Mutating a minibinder against a DUF547 domain protein

The starting design is a 75-residue helical minibinder, modelled with its first helix and the stretch from its third helix into its fourth lying against a DUF547 domain-containing protein from Bacteroidota.

Target sequence: MKRFSLTLFSFYLVFFSFSSLGQSKINKEPNEFVRLSMNLISAVKNSGDYQKYVNEYKALPLKELAESLDTDQKIKAFWINTYNAYVQIILTDDPSLFDDRGAFFKADQVNVGGELLSLDFIEHGIIRGSKVKLSMGFLNDPFASKLEKQFRVDDADGRIHFALNCGATSCPYVAVYSAYELDKELDQITRQFLKRTTDYNKSEDEVYVTTLFSWFKGDFSDGGGVIGFLKKYDCIPEDADPKVNYKDYDWTLDLGNFIELQ

Starting binder sequence: MDLSKLSKEEQNKVIVDFGLKEFVKMIAEESGKAKAAAFLDMDVEDLMKRVPMQMNEEVLADPELIKKAVREVLK

The predicted pose of the binder on its target:
Amino acid sequence: MKRFSLTLFSFYLVFFSFSSLGQSKINKEPNEFVRLSMNLISAVKNSGDYQKYVNEYKALPLKELAESLDTDQKIKAFWINTYNAYVQIILTDDPSLFDDRGAFFKADQVNVGGELLSLDFIEHGIIRGSKVKLSMGFLNDPFASKLEKQFRVDDADGRIHFALNCGATSCPYVAVYSAYELDKELDQITRQFLKRTTDYNKSEDEVYVTTLFSWFKGDFSDGGGVIGFLKKYDCIPEDADPKVNYKDYDWTLDLGNFIELQ
Amino acid sequence: MDLSKLSKEEQNKVIVDFGLKEFVKMIAEESGKAKAAAFLDMDVEDLMKRVPMQMNEEVLADPELIKKAVREVLK
């Protein structure tokens, strides 16, 4: 009797402690919809029961969602988590979809409140703020949909390109984002990615960087461009002005690359 | 640039041409004209590793789009 009771008590304490740590960051997020997105991506990360959160997404009240996501921090946190979770979910279910990446990103397959959204719409319409996807961030779309205008960010933020994982080897690692610490979290993922991918050759005065800087150049202008970003995240010295070279992008499918942010 | 007067197909053509030229200009300015000129000798598979992912379908269907942009920018 005593040994059986102690065994059950010890099991509950370990299980409770693990559950409490896993919920700590999510519980600090005041916004219920951002919390839902954090629960979704966390369940995907932990190979947990994400399907219940996918079902909650399908039932989302779109008007309330749009009204609740009333800052760029809330918008970015919700939609980055959503994008990253659904890339992992969809491509884990059918990896062959990545053989035709254009069709994959254009497909209306992310169900939010009964609306079937594409990954392209989420990235370029919402997270990038109605950018023409083919213009490297220099053109705004004059025909942005009503839905897009409802959900999009107000301001460009180049750091989001280091937070979005499209399923390829060259993509940033996948993290869980909150609205309440988004600025700190985007700086952490940007620093992690740029430190991992930047090769500075001081003697040749050259730097080799992710081609994401070249693909989305207009989105980095407010942050000081490639050189400004590299200096801000300590990838090159403050007095450096090296020749910039862009690395090849490895499109090999590579899922499950998660990282913990502090 | 006011794209609102154009059809969707005409908008796409203008945007693709603009985007590829701006991309090539940037490579030439930042990495050197030789790096931009190297696109002329690449097959479509190698181009896909370098050209913006947003233009993958267009360049896959017609690799001459990027090569024309190179010749135009570097002339």

The binder's first helix runs past target Leu134, Met136, Lys217 and Tyr246, while binder residues 48 to 54 lie along target Trp215, Phe216, Asp248, Tyr249 and Trp251. All structures and binding changes here come from computer prediction, and none is measured. Each mutant is made from, and compared with, the current lead, which begins as the starting design.

1. Q: Would L60K be predicted to disrupt binding? A: No, it enhances predicted binding and is carried forward. Binder Leu60, in the fourth helix, has no lasting contact with the target, whereas lysine just grazes target Asp99. Opposite charges may help, but so faint a contact is an incomplete explanation. Binder Met53 also loses touch with target Phe105.

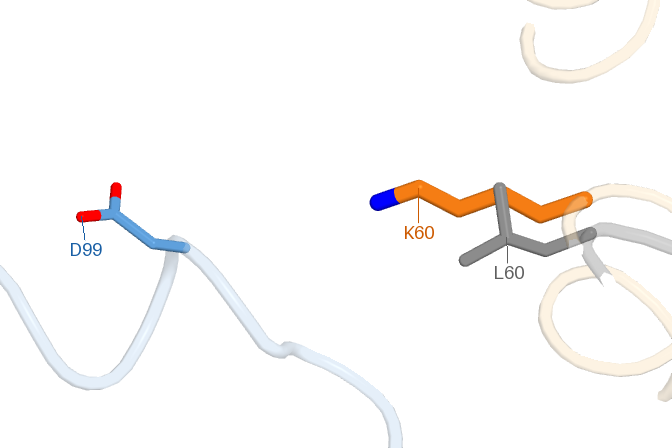
L60K beside target Asp99, with the old side chain gray, the new one orange and target residues blue. Dashes in these pictures mark polar contacts in a single prediction; the text goes by what most predictions agree on, which may be fewer bonds.

2. Q: Would the V51F mutant be a stronger or a weaker candidate for binding? A: Much weaker, the prediction suggests. Binder Val51, in the loop before the fourth helix, only brushes target Trp215, and with phenylalanine the binder cannot be placed reliably. A bulky ring may distort this loop, though the light original contact says little about the cause.

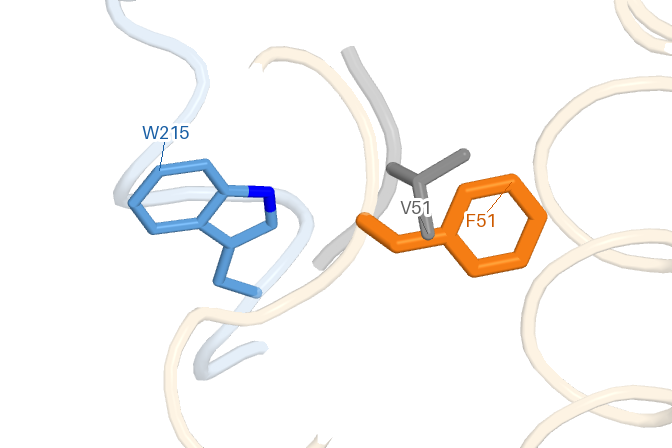
V51F beside target Trp215.

3. Q: Does N56L hurt the binder's predicted binding? A: Yes, badly. Binder Asn56, in the fourth helix, hydrogen-bonds to target Arg101. Leucine rests against target Trp251 instead, and binder Met53 regains target Phe105. A hydrocarbon side chain cannot accept a hydrogen bond from arginine, and the added nonpolar contact apparently fails to make up for it.

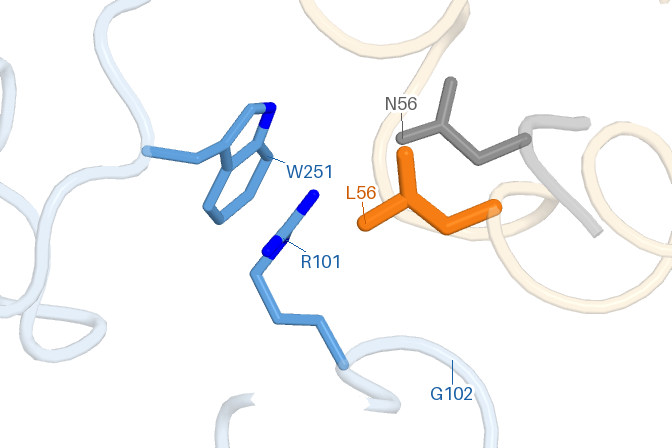
N56L with target Arg101, Gly102 and Trp251.

4. Q: Is the E30Y mutant expected to bind worse than the current lead? A: Yes, far worse. Binder Glu30, in the first helix, forms a salt bridge with target Lys217 and both hydrogen-bonds to and leans against target Tyr246. The mutant has no dependable modelled position. Tyrosine keeps a polar group, but its bulk and missing charge probably suit this site poorly.

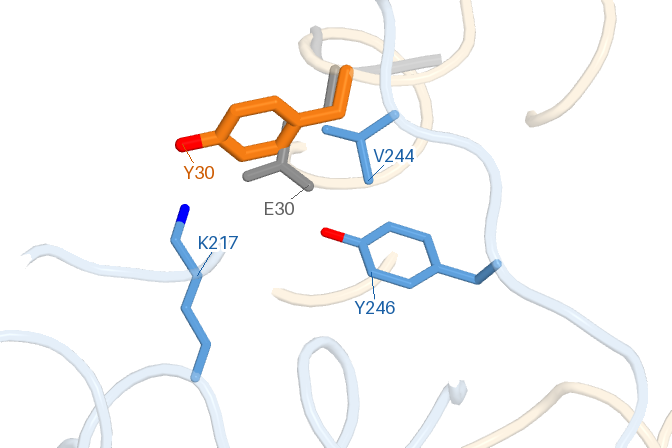
E30Y with target Lys217, Val244 and Tyr246.

5. Q: How does Q54I affect the computed thermodynamic favourability of binding? A: It goes down. Binder Gln54, in the fourth helix, lies against target Lys133 and Phe216 and hydrogen-bonds to the backbone of target Trp215. Isoleucine keeps Lys133 and meets target His124 and Leu134, but gives up Phe216 and the hydrogen bond. Binder Met53 also loses Phe216, and binder Glu30 no longer leans on target Tyr246. Glutamine's reach and polar tip seem the better fit.

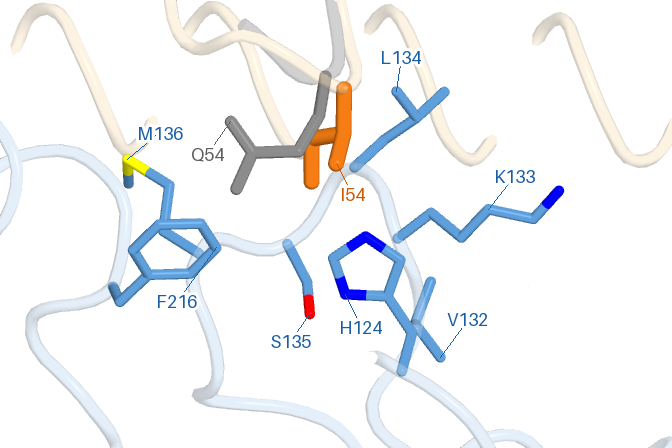
Q54I with target His124, Lys133, Leu134 and Phe216.

6. Q: Would K49T disrupt binding in the model? A: Yes, predicted binding weakens. Binder Lys49, in the third helix, lies along target Asp248 and Tyr249, with a backbone-to-backbone hydrogen bond to the latter. Threonine keeps that bond and the Asp248 contact, but seems too short to rest against Tyr249. New contacts of binder Ile15 and Phe18 with target Val132 and Leu139, respectively, do not compensate.

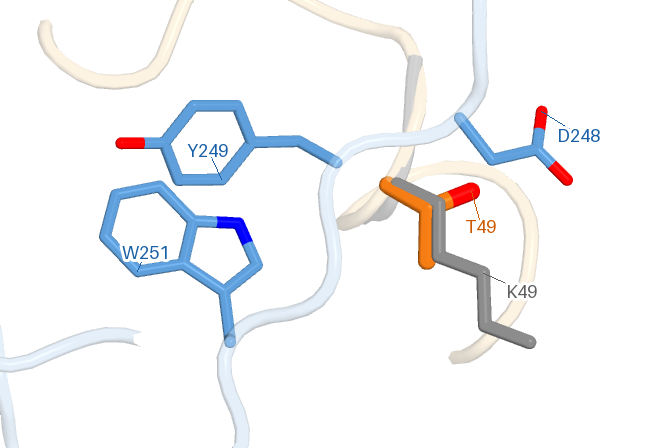
K49T with target Asp248, Tyr249 and Trp251.

7. Q: Would M53L make a stronger or a weaker candidate? A: A far weaker one, by prediction. Binder Met53, at the start of the fourth helix, nestles among target Trp215, Phe216 and Trp251. With leucine, the modelled arrangement becomes uncertain. Both residues are hydrophobic, so shape is the likely issue: flexible, unbranched methionine can thread between aromatic rings where leucine may not.

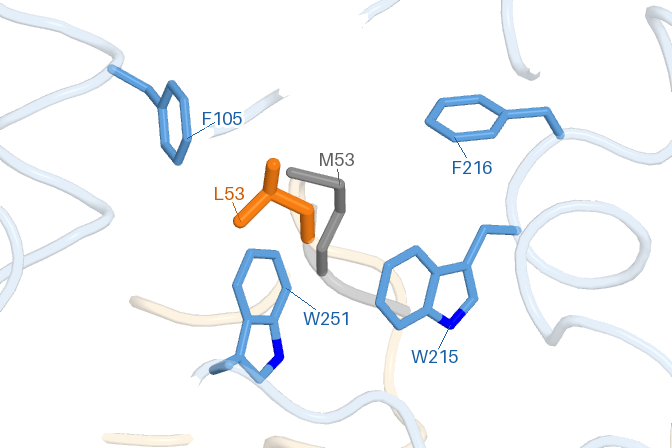
M53L with target Phe105, Trp215, Phe216 and Trp251.

8. Q: Does E30W hurt modelled binding? A: Yes, severely. The binder gives up the carboxylate that engages target Lys217 and Tyr246, and no convincing complex emerges. As with tyrosine, a large neutral ring looks like a poor substitute for a charged group.

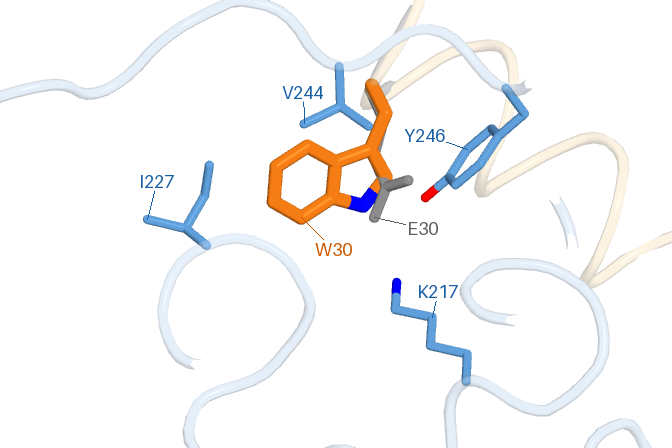
E30W with target Lys217, Ile227, Val244 and Tyr246.

9. Q: Is the K35L mutant predicted to be a worse binder than the current lead? A: Yes, much worse. Binder Lys35, in the second helix, hydrogen-bonds to Asn245 on a target strand. Leucine is shorter and has no donor group, and the mutant's placement is unreliable. Losing this polar link is a plausible cause.

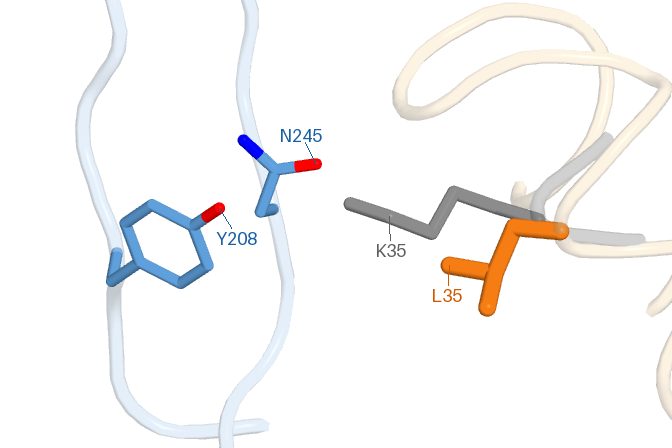
K35L, laid onto the earlier design's pose, with target Tyr208 and Asn245.

10. Q: What does F23G do to the predicted favourability of binding? A: It falls sharply. Binder Phe23, in the first helix, presses against Met136 on a target loop. With glycine, the prediction settles on no trustworthy complex. Removing the ring takes away hydrophobic surface, and glycine may also loosen the helix.

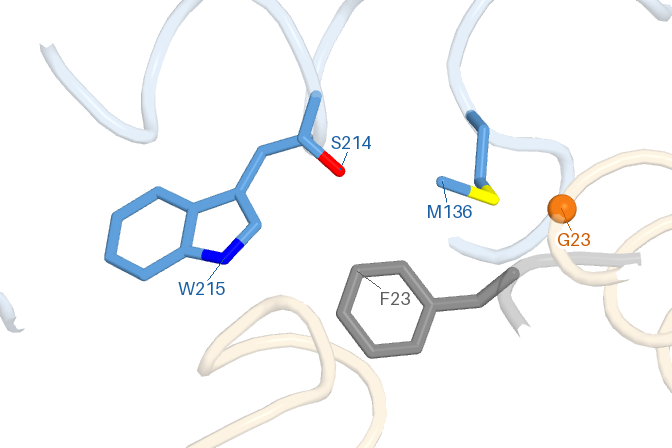
F23G with target Met136, Ser214 and Trp215.

11. Q: Would R50Y be expected to disrupt binding? A: Yes, greatly. Binder Arg50, ending the third helix, rests against target Asp248 and forms a salt bridge with it, while its backbone hydrogen-bonds to target Trp215. The mutant's position on the target is uncertain. Tyrosine could in principle keep the backbone bond, so the lost charge and altered shape are likelier causes.

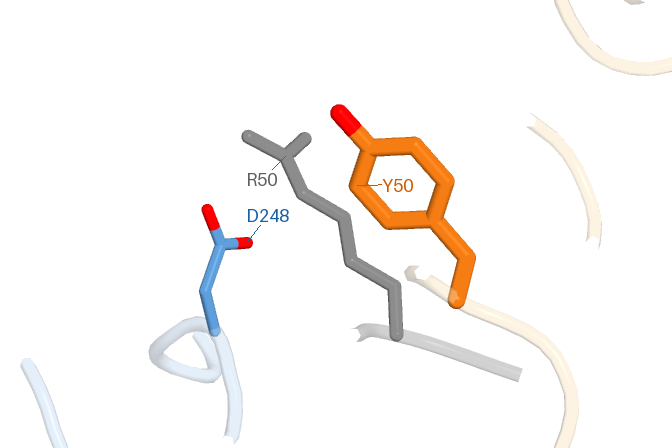
R50Y beside target Asp248.

12. Q: Is the G32Q mutant a stronger or a weaker candidate? A: Far weaker, the model suggests. Binder Gly32, in the loop between the first two helices, makes only glancing contact with target Lys243, and the mutant cannot be docked with any certainty. The contacts do not explain this. The turn may need a backbone shape that glycine adopts most easily.

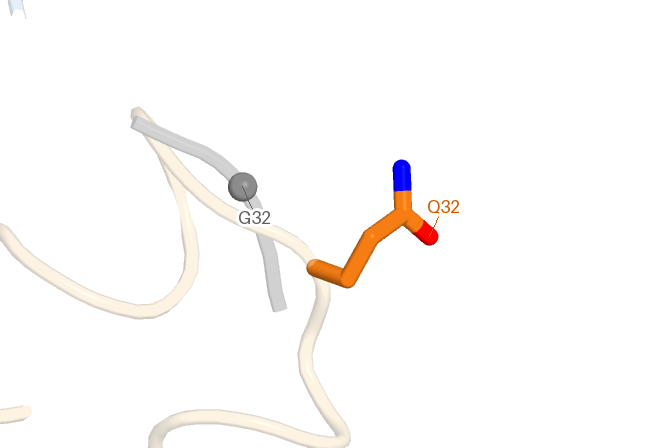
G32Q, with no target residue close enough to be drawn.

13. Q: Does E30I harm predicted binding? A: Yes, heavily. Isoleucine on the binder can neither pair with target Lys217 nor hydrogen-bond to target Tyr246, and again no reliable complex appears. It is smaller than the aromatic replacements, so bulk alone is unlikely to explain the losses at this position.

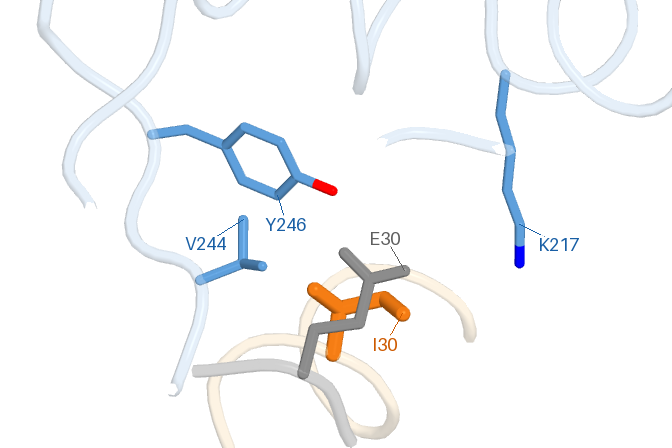
E30I with target Lys217, Val244 and Tyr246.

14. Q: Is the E30Q mutant computed to bind worse than the current lead? A: Yes, though less drastically than the other mutants at this position. Glutamine keeps the hydrogen bond and close contact with target Tyr246 but loses the salt bridge to target Lys217. Binder Gln11, Ile15 and Glu58 pick up target Phe143, Val132 and Leu134, respectively, without making up the loss. Since glutamine is almost glutamate's shape, the charge itself appears to matter.

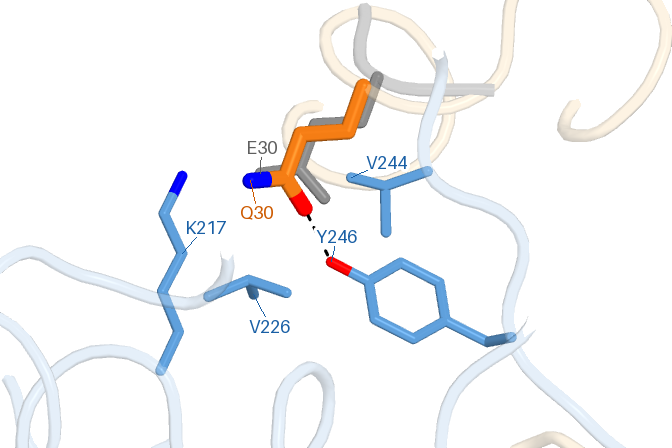
E30Q with target Lys217, Val226, Val244 and Tyr246.

15. Q: How is the modelled favourability of binding affected by F23N? A: It drops steeply. Asparagine replaces the binder ring that lies against target Met136, and the binder's placement becomes doubtful. Restoring a small polar side chain does no evident good over glycine, which suggests a need for a large nonpolar surface.

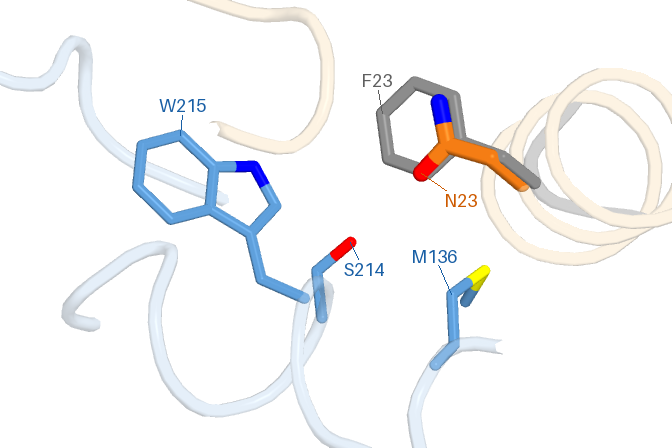
F23N with target Met136, Ser214 and Trp215.

16. Q: Would N56Q be predicted to disrupt binding? A: No, predicted binding improves, and the mutation joins L60K in the current lead. Glutamine keeps the hydrogen bond from binder position 56 to target Arg101 and, being one carbon longer, also reaches target Trp251. It seems to combine what asparagine and leucine each offer alone. The gain comes even though binder Glu30 stops leaning against target Tyr246.

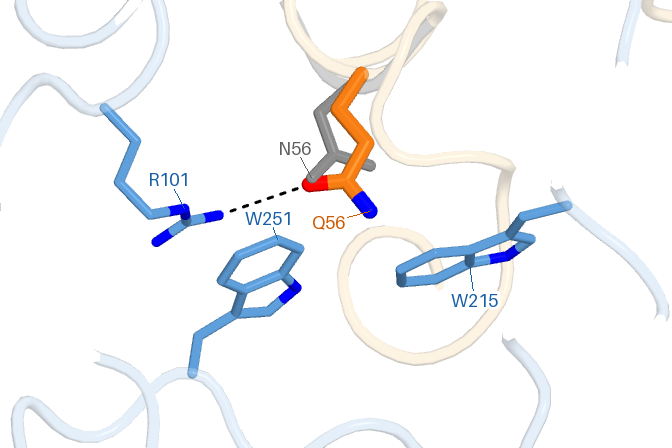
N56Q with target Arg101, Trp215 and Trp251.

17. Q: Would the F23W mutant be a stronger or a weaker candidate? A: Stronger, the prediction indicates, so it is kept. Like binder Phe23, tryptophan lies against target Met136, and it also touches and hydrogen-bonds to target Ser214. It probably supplies the broad ring that glycine and asparagine lack, with its indole NH adding a polar anchor.

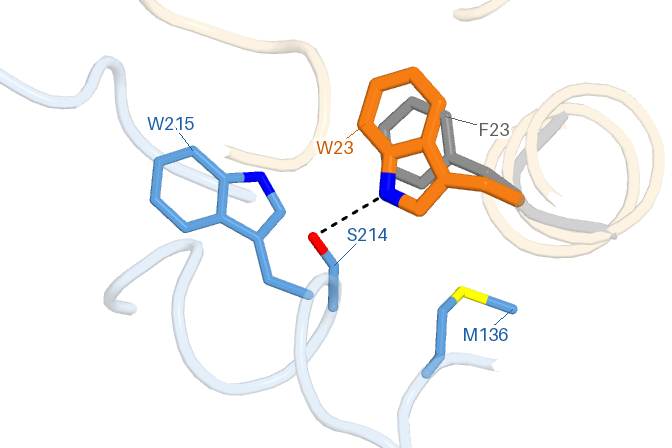
F23W with target Met136, Ser214 and Trp215.

The best design overall is F23W+N56Q+L60K. It is predicted to bind far better than the starting design, and its interface is modelled with confidence.

Final binder sequence: MDLSKLSKEEQNKVIVDFGLKEWVKMIAEESGKAKAAAFLDMDVEDLMKRVPMQMQEEVKADPELIKKAVREVLK

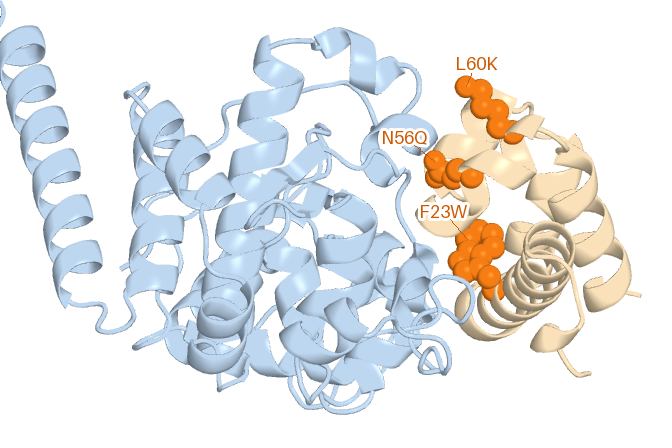
The whole final complex, with the target pale blue, the binder pale orange and the side chains that differ from the start as orange spheres.

For this target, the predictions favor nonpolar contact secured by well-placed polar groups. Binder position 23 does best with tryptophan against target Met136 and Ser214, and position 53 with methionine among target Trp215, Phe216 and Trp251. Glutamine suits position 54, beside target Lys133 and Phe216, and position 56, where it spans target Arg101 and Trp251. Around these, the favored binder residues are Glu30 for target Lys217 and Tyr246, Arg50 for target Asp248, Lys35 for target Asn245 and a long Lys49 along target Asp248 and Tyr249. Lysine is also preferred to leucine at position 60, for less clear reasons.

The predictions argue against trading these charged or hydrogen-bonding side chains for hydrophobic or aromatic ones, even when new contacts appear. They also discourage neutralizing binder Glu30, shrinking position 23, putting branched leucine in place of Met53, and enlarging the binder's loop residues Gly32 and Val51.